# A minibinder against an HTH hxlR-type domain-containing protein

Target, an HTH hxlR-type domain-containing protein: MNPDHDPIYRADCPSRAILDQIADKWSMLVLMVLHEPRRFNAIKRRLDGITQRVLTQTLRKLERNGMVTRTVIDGKTLGVEYALTPLGQSLKLPFNALYDWTVENMDTIQVCQSHYDQSDDVIRKASNQT

Starting binder, 66 residues: SIEAVLERMRRLADEHPPSDPAAIREQSRLRKEVERVAREEGASPAEASRAEWEALEIIFLWLERQ

The site is largely helical. Target residues M28, M32, L91, F95, Y99, V103 and M106 offer nonpolar surface, bordered by the charges of K25, E36, R46, K92, D100 and D107. Binder helix 2 follows the target from N96 to D107, while helix 3 presents W53, L56, E57 and F60 around target M32 and F95.

All structures and binding outcomes here are predicted, not measured. Each mutant is built on, and compared with, the best design so far, called the incumbent.

## S28→Q/E64→S

With S28→Q/E64→S in place, the binder is predicted to bind better. The longer Q28 keeps target V103, reaches Y99 and hydrogen-bonds to D100, while binder Q27 also meets Y99. These gains may outweigh the salt bridge lost between E64 and target K25. Both substitutions carry forward.

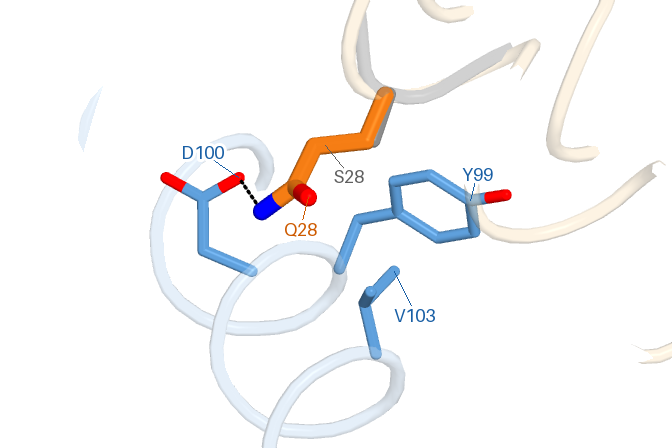
S28→Q beside target Y99, D100 and V103, with the old side chain gray, the new orange and target residues blue. Only one of the repeated predictions is pictured each time, with dashes for its possible hydrogen bonds; the text goes by what most predictions agree on, which may be fewer bonds.

## I24→L/Q27→H

According to the structural model, I24→L/Q27→H increases binding. L24 retains the backbone hydrogen bond to target Y99 but leaves V103, and H27 rests on Y99 as glutamine did. Binder S64 gains target L29, and Q28 loses Y99. These small exchanges do not explain the gain. The mutant becomes the incumbent.

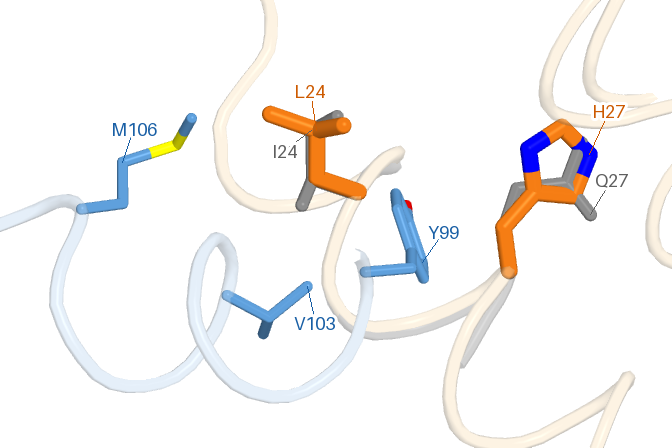
I24→L/Q27→H beside target Y99, V103 and M106.

## E57→D/F60→Y

The E57→D/F60→Y mutant is expected to bind about as well as the incumbent, which stays. The shorter D57 keeps the salt bridge to target R46 but loses M32, V33 and the hydrogen bond to H35. Y60 adds a hydrogen bond to the backbone of target F95, possibly compensating.

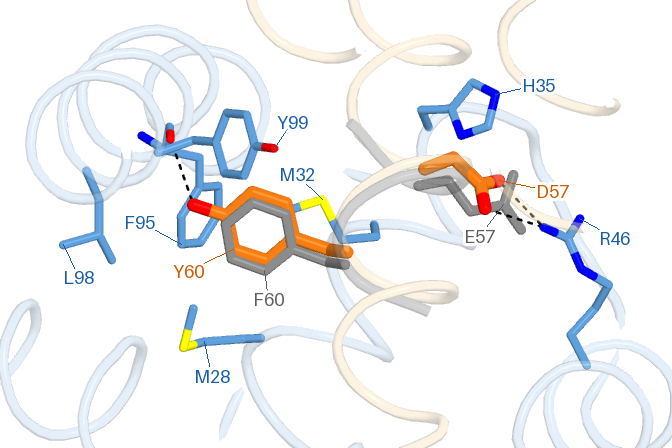
E57→D/F60→Y among target M28, M32, H35, R46 and F95.

## P21→F/W53→E

The P21→F/W53→E variant may well bind far less tightly, by prediction, and is dropped. W53 spans target M32, H35, L84, Q89, L91, K92 and F95; glutamate keeps only the polar partners. Neither its salt bridge to target K92 nor F21 reaching target Q110 appears to repay the lost nonpolar packing.

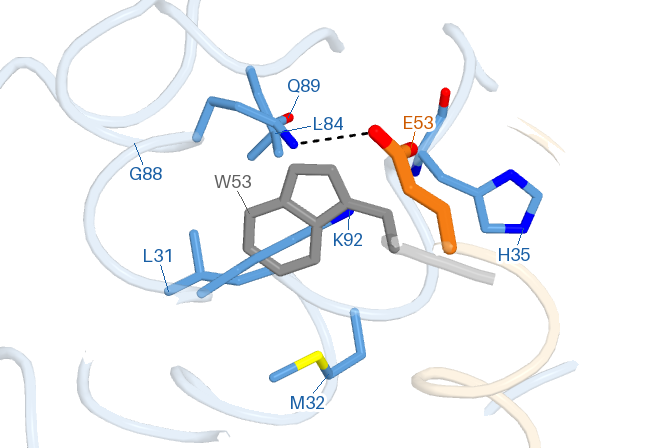
W53→E among target M32, H35, L84, Q89 and K92.

## W53→Y/F60→I

For W53→Y/F60→I, the model expects binding to fall sharply, and the incumbent stands. The mutant cannot be placed reliably on the target. Shrinking two aromatic side chains that both touch target M32 may remove too much packing, but their effects cannot be separated.

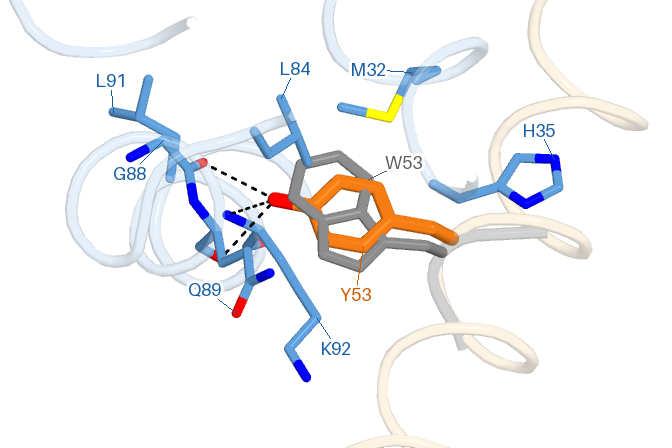
W53→Y with target M32, H35, L84 and L91.

## Q28→R/W53→S/F60→G

With Q28→R/W53→S/F60→G in place, predicted binding is far worse, and the mutant is discarded. S53 retains only target H35 and K92, G60 scarcely reaches the surface, and R28 loses the hydrogen bond to target D100. The binder shifts, separating L24 from target Y99, plausibly because two anchoring rings are gone.

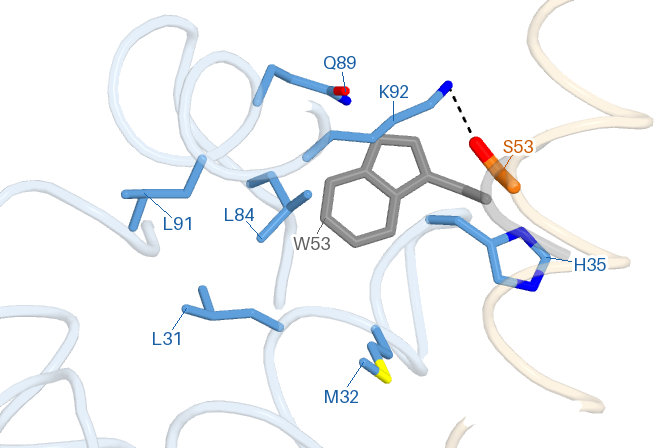
W53→S among target M32, H35, L91 and K92.

## P21→R/L24→A/L61→K

In the model, P21→R/L24→A/L61→K increases binding. R21 lies along target M106 and Q110, and the small A24 preserves the backbone hydrogen bond to target Y99. Where leucine made only glancing contact, K61 hydrogen-bonds to the backbone of target R46, despite their like charges. The added reach may help, though no substitution is isolated. All three carry forward.

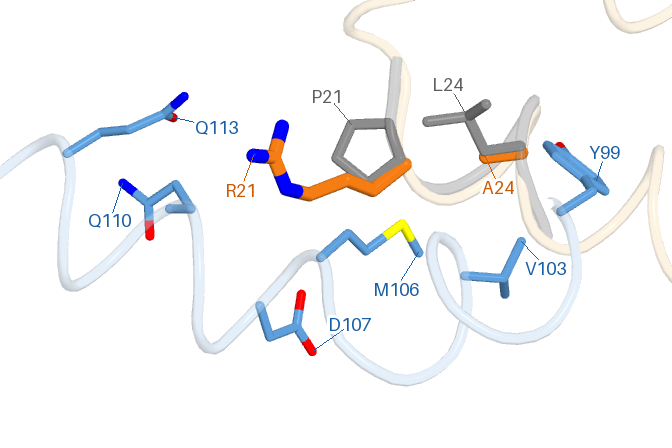
P21→R/L24→A beside target Y99, M106 and Q110.

## E35→R/E57→D/I59→Y

The E35→R/E57→D/I59→Y mutant is predicted to bind far less avidly than the incumbent and is set aside. No dependable complex emerges to explain why. D57 was tolerated earlier alongside Y60, so the cause may be that missing partner, R35 near target N96, or the bulkier Y59 near target Y99.

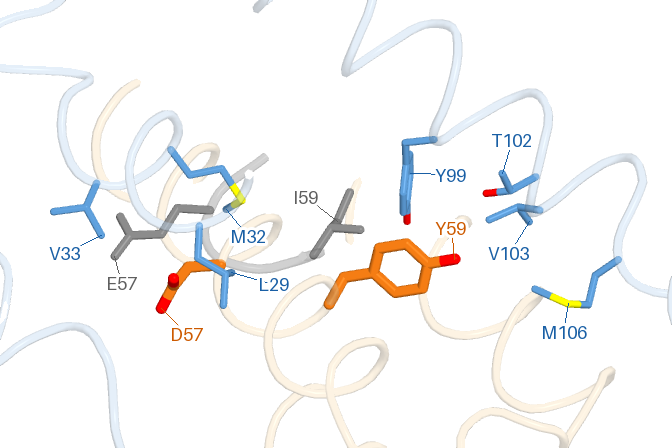
E57→D/I59→Y with target M32, V33 and Y99.

## R21→D/L56→D

As modelled, the R21→D/L56→D variant may well bind far less tightly, and it is not kept. Its placement is uncertain. In the incumbent, L56 nestles among target M32, K92, F95 and N96, where a carboxylate would probably pay heavily for shedding water. D21 may add to the cost.

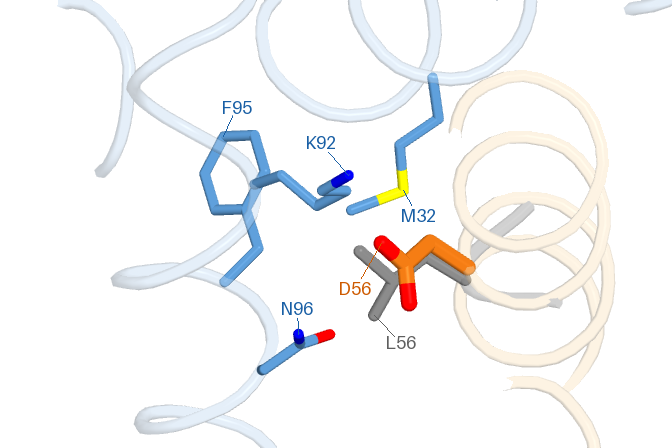
L56→D, laid onto the earlier design's pose, with target M32, K92, F95 and N96.

## A24→I/Q28→R

For A24→I/Q28→R, the model expects binding to fall, so the incumbent remains. Both new side chains touch target Y99, and R28 trades the hydrogen bond to target D100 for a salt bridge to E104. The D100 bond may be the more valuable, though the contacts do not settle this.

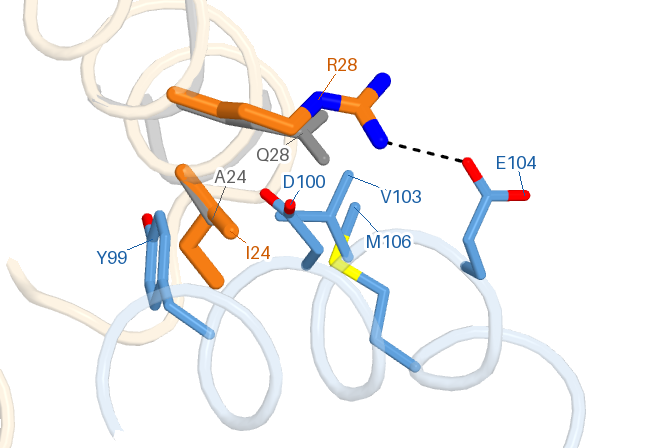
A24→I/Q28→R beside target Y99, D100, E104 and M106.

## A24→W/W53→S

With A24→W/W53→S in place, the binder is predicted to bind far worse, and neither substitution survives. W24 spreads over target Y99, T102, V103 and M106, whereas S53 touches only target H35. New aromatic packing from helix 2 apparently cannot replace what helix 3 gives up.

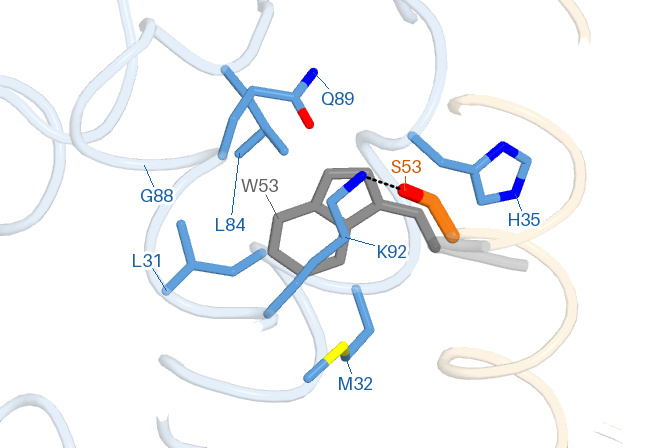
W53→S among target M32, H35, L84 and Q89.

## R25→F/R50→H

According to the structural model, R25→F/R50→H decreases binding, leaving the incumbent in place. F25 gains target V103 but forfeits the salt bridge to D107, and H50 replaces the salt bridge to target E36 with a hydrogen bond. Losing both charge pairs together may account for the decline.

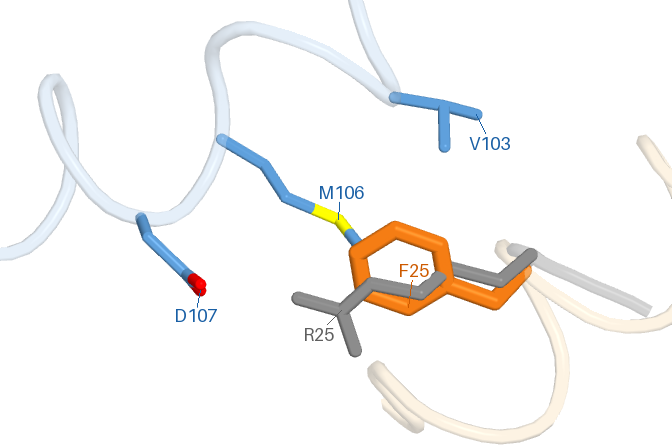
R25→F beside target V103, M106 and D107.

## R25→I/S49→N

The R25→I/S49→N mutant should, by prediction, bind much as the incumbent does, and it is not adopted. I25 keeps target M106 without the D107 salt bridge, while N49 hydrogen-bonds to target Q89 as well as K92. Either that bridge matters little or the new bond offsets its loss.

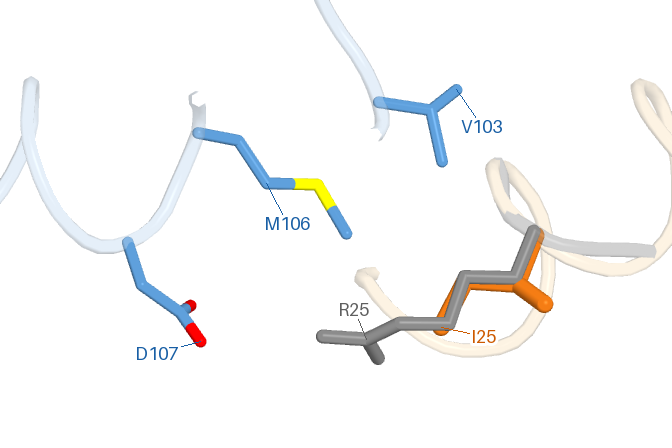
R25→I beside target V103, M106 and D107.

## A24→V/E57→P

The A24→V/E57→P variant is computed to bind far less tightly and is dropped. No trustworthy bound arrangement is found. Proline probably distorts helix 3, and it cannot reproduce the polar bonds from E57 to target H35 and R46. The share due to V24 is unknown.

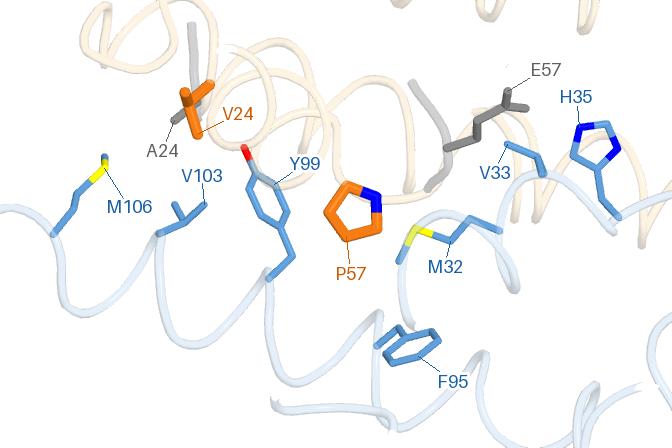
A24→V/E57→P, laid onto the earlier design's pose, with target M32, H35, Y99 and M106.

## R25→K/E54→T/W62→E

For R25→K/E54→T/W62→E, the model expects binding to fall steeply, and the incumbent holds. Binder K25 stays positive yet misses target D107, and T54 nearly lets go of target H35. W62 had only brushed target Y99. Binder H27 and E57 also lose some packing, but these modest changes do not readily explain so large a drop.

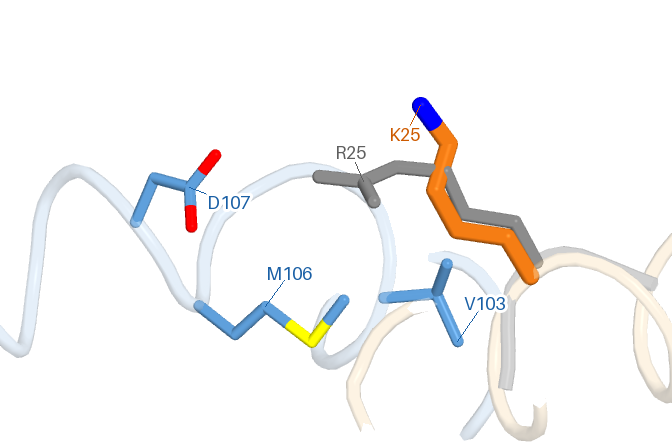
R25→K beside target V103, M106 and D107.

## R21→D/W53→F

With R21→D/W53→F in place, modelled binding is worse, and the mutant is set aside. F53 preserves much of the tryptophan's packing but loses target L91, F95 and the hydrogen bond to Q89. D21 hydrogen-bonds to target Q110 but approaches the like charge of D107. Either could hurt, though this milder loss suggests that L56→D contributed heavily in the earlier D21 mutant.

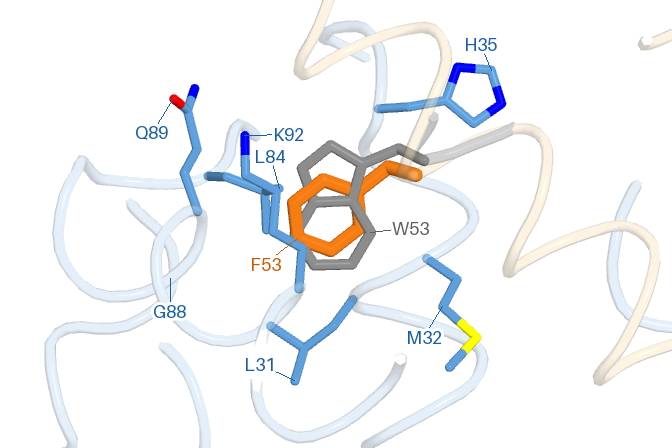
W53→F among target M32, H35, L84, Q89 and K92.

## E57→W/I59→M

In the model, E57→W/I59→M greatly decreases binding, so neither substitution is kept. W57 still covers target M32, V33 and R46, but without the salt bridge or the hydrogen bond to H35. M59 leaves target Y99, as does binder H27. Both the polar and the packing losses probably matter.

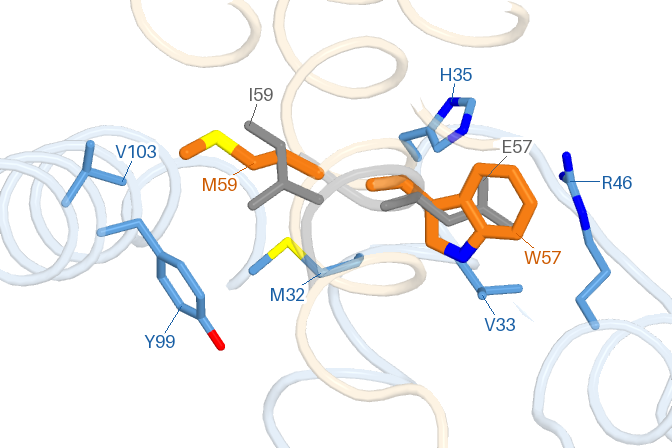
E57→W/I59→M among target M32, H35, R46 and Y99.

## R31→D/E35→I/W53→R

The R31→D/E35→I/W53→R mutant is expected to bind far less avidly than the incumbent, which stays. Without a reliable complex, only the old contacts offer clues. D31 would turn a salt bridge with target D100 into repulsion, and R53 would bring charge near target K92 and its nonpolar neighbors.

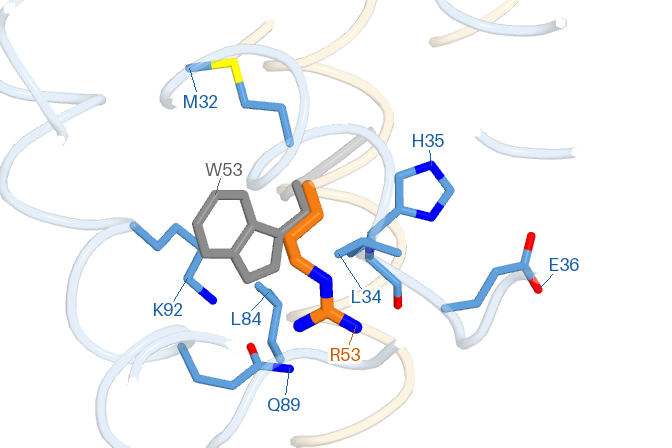
W53→R, laid onto the earlier design's pose, with target M32, H35, L84 and K92.

## The final design

The best design overall carries P21→R/I24→A/Q27→H/S28→Q/L61→K/E64→S. It is predicted to bind far better than the starting binder, with a confidently modelled interface.

Final binder: SIEAVLERMRRLADEHPPSDRAAAREHQRLRKEVERVAREEGASPAEASRAEWEALEIIFKWLSRQ

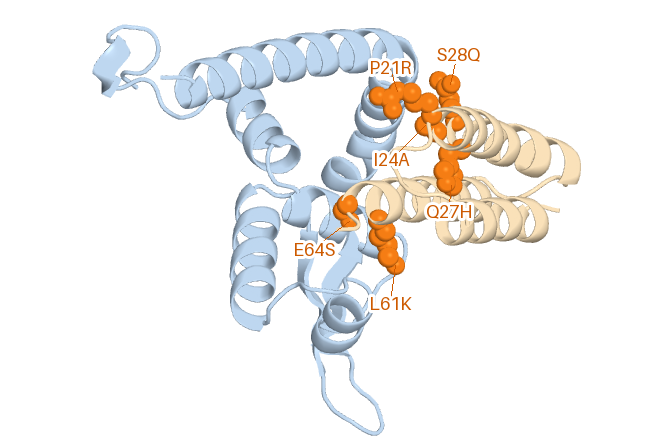
The whole final complex, with the target pale blue, the binder pale orange and side chains that differ from the start as orange spheres.

## What this target wants from a binder

The predictions favor a nonpolar core on binder helix 3: tryptophan at 53, leucine at 56 and an aromatic ring at 60, gathered around target M32, with I59 and L63 against target Y99. Every mutant replacing W53 fares worse, least so with phenylalanine, although each carries other substitutions. At 57 they favor an acid paired with target R46.

On helix 2, they favor Q28 and R31 bonded to target D100, with H27 and the backbone of A24 engaging target Y99. At the edges, the long basic side chains R21 and K61, introduced together with A24, reach target Q110 and the R46 backbone, while R50 pairs with target E36. The salt bridges from binder positions 25 and 64 appear negotiable when other bonds are gained.

The predictions argue against small or charged residues at 53, an acid at 56, proline within helix 3, arginine at 28, and giving up several peripheral polar contacts at once.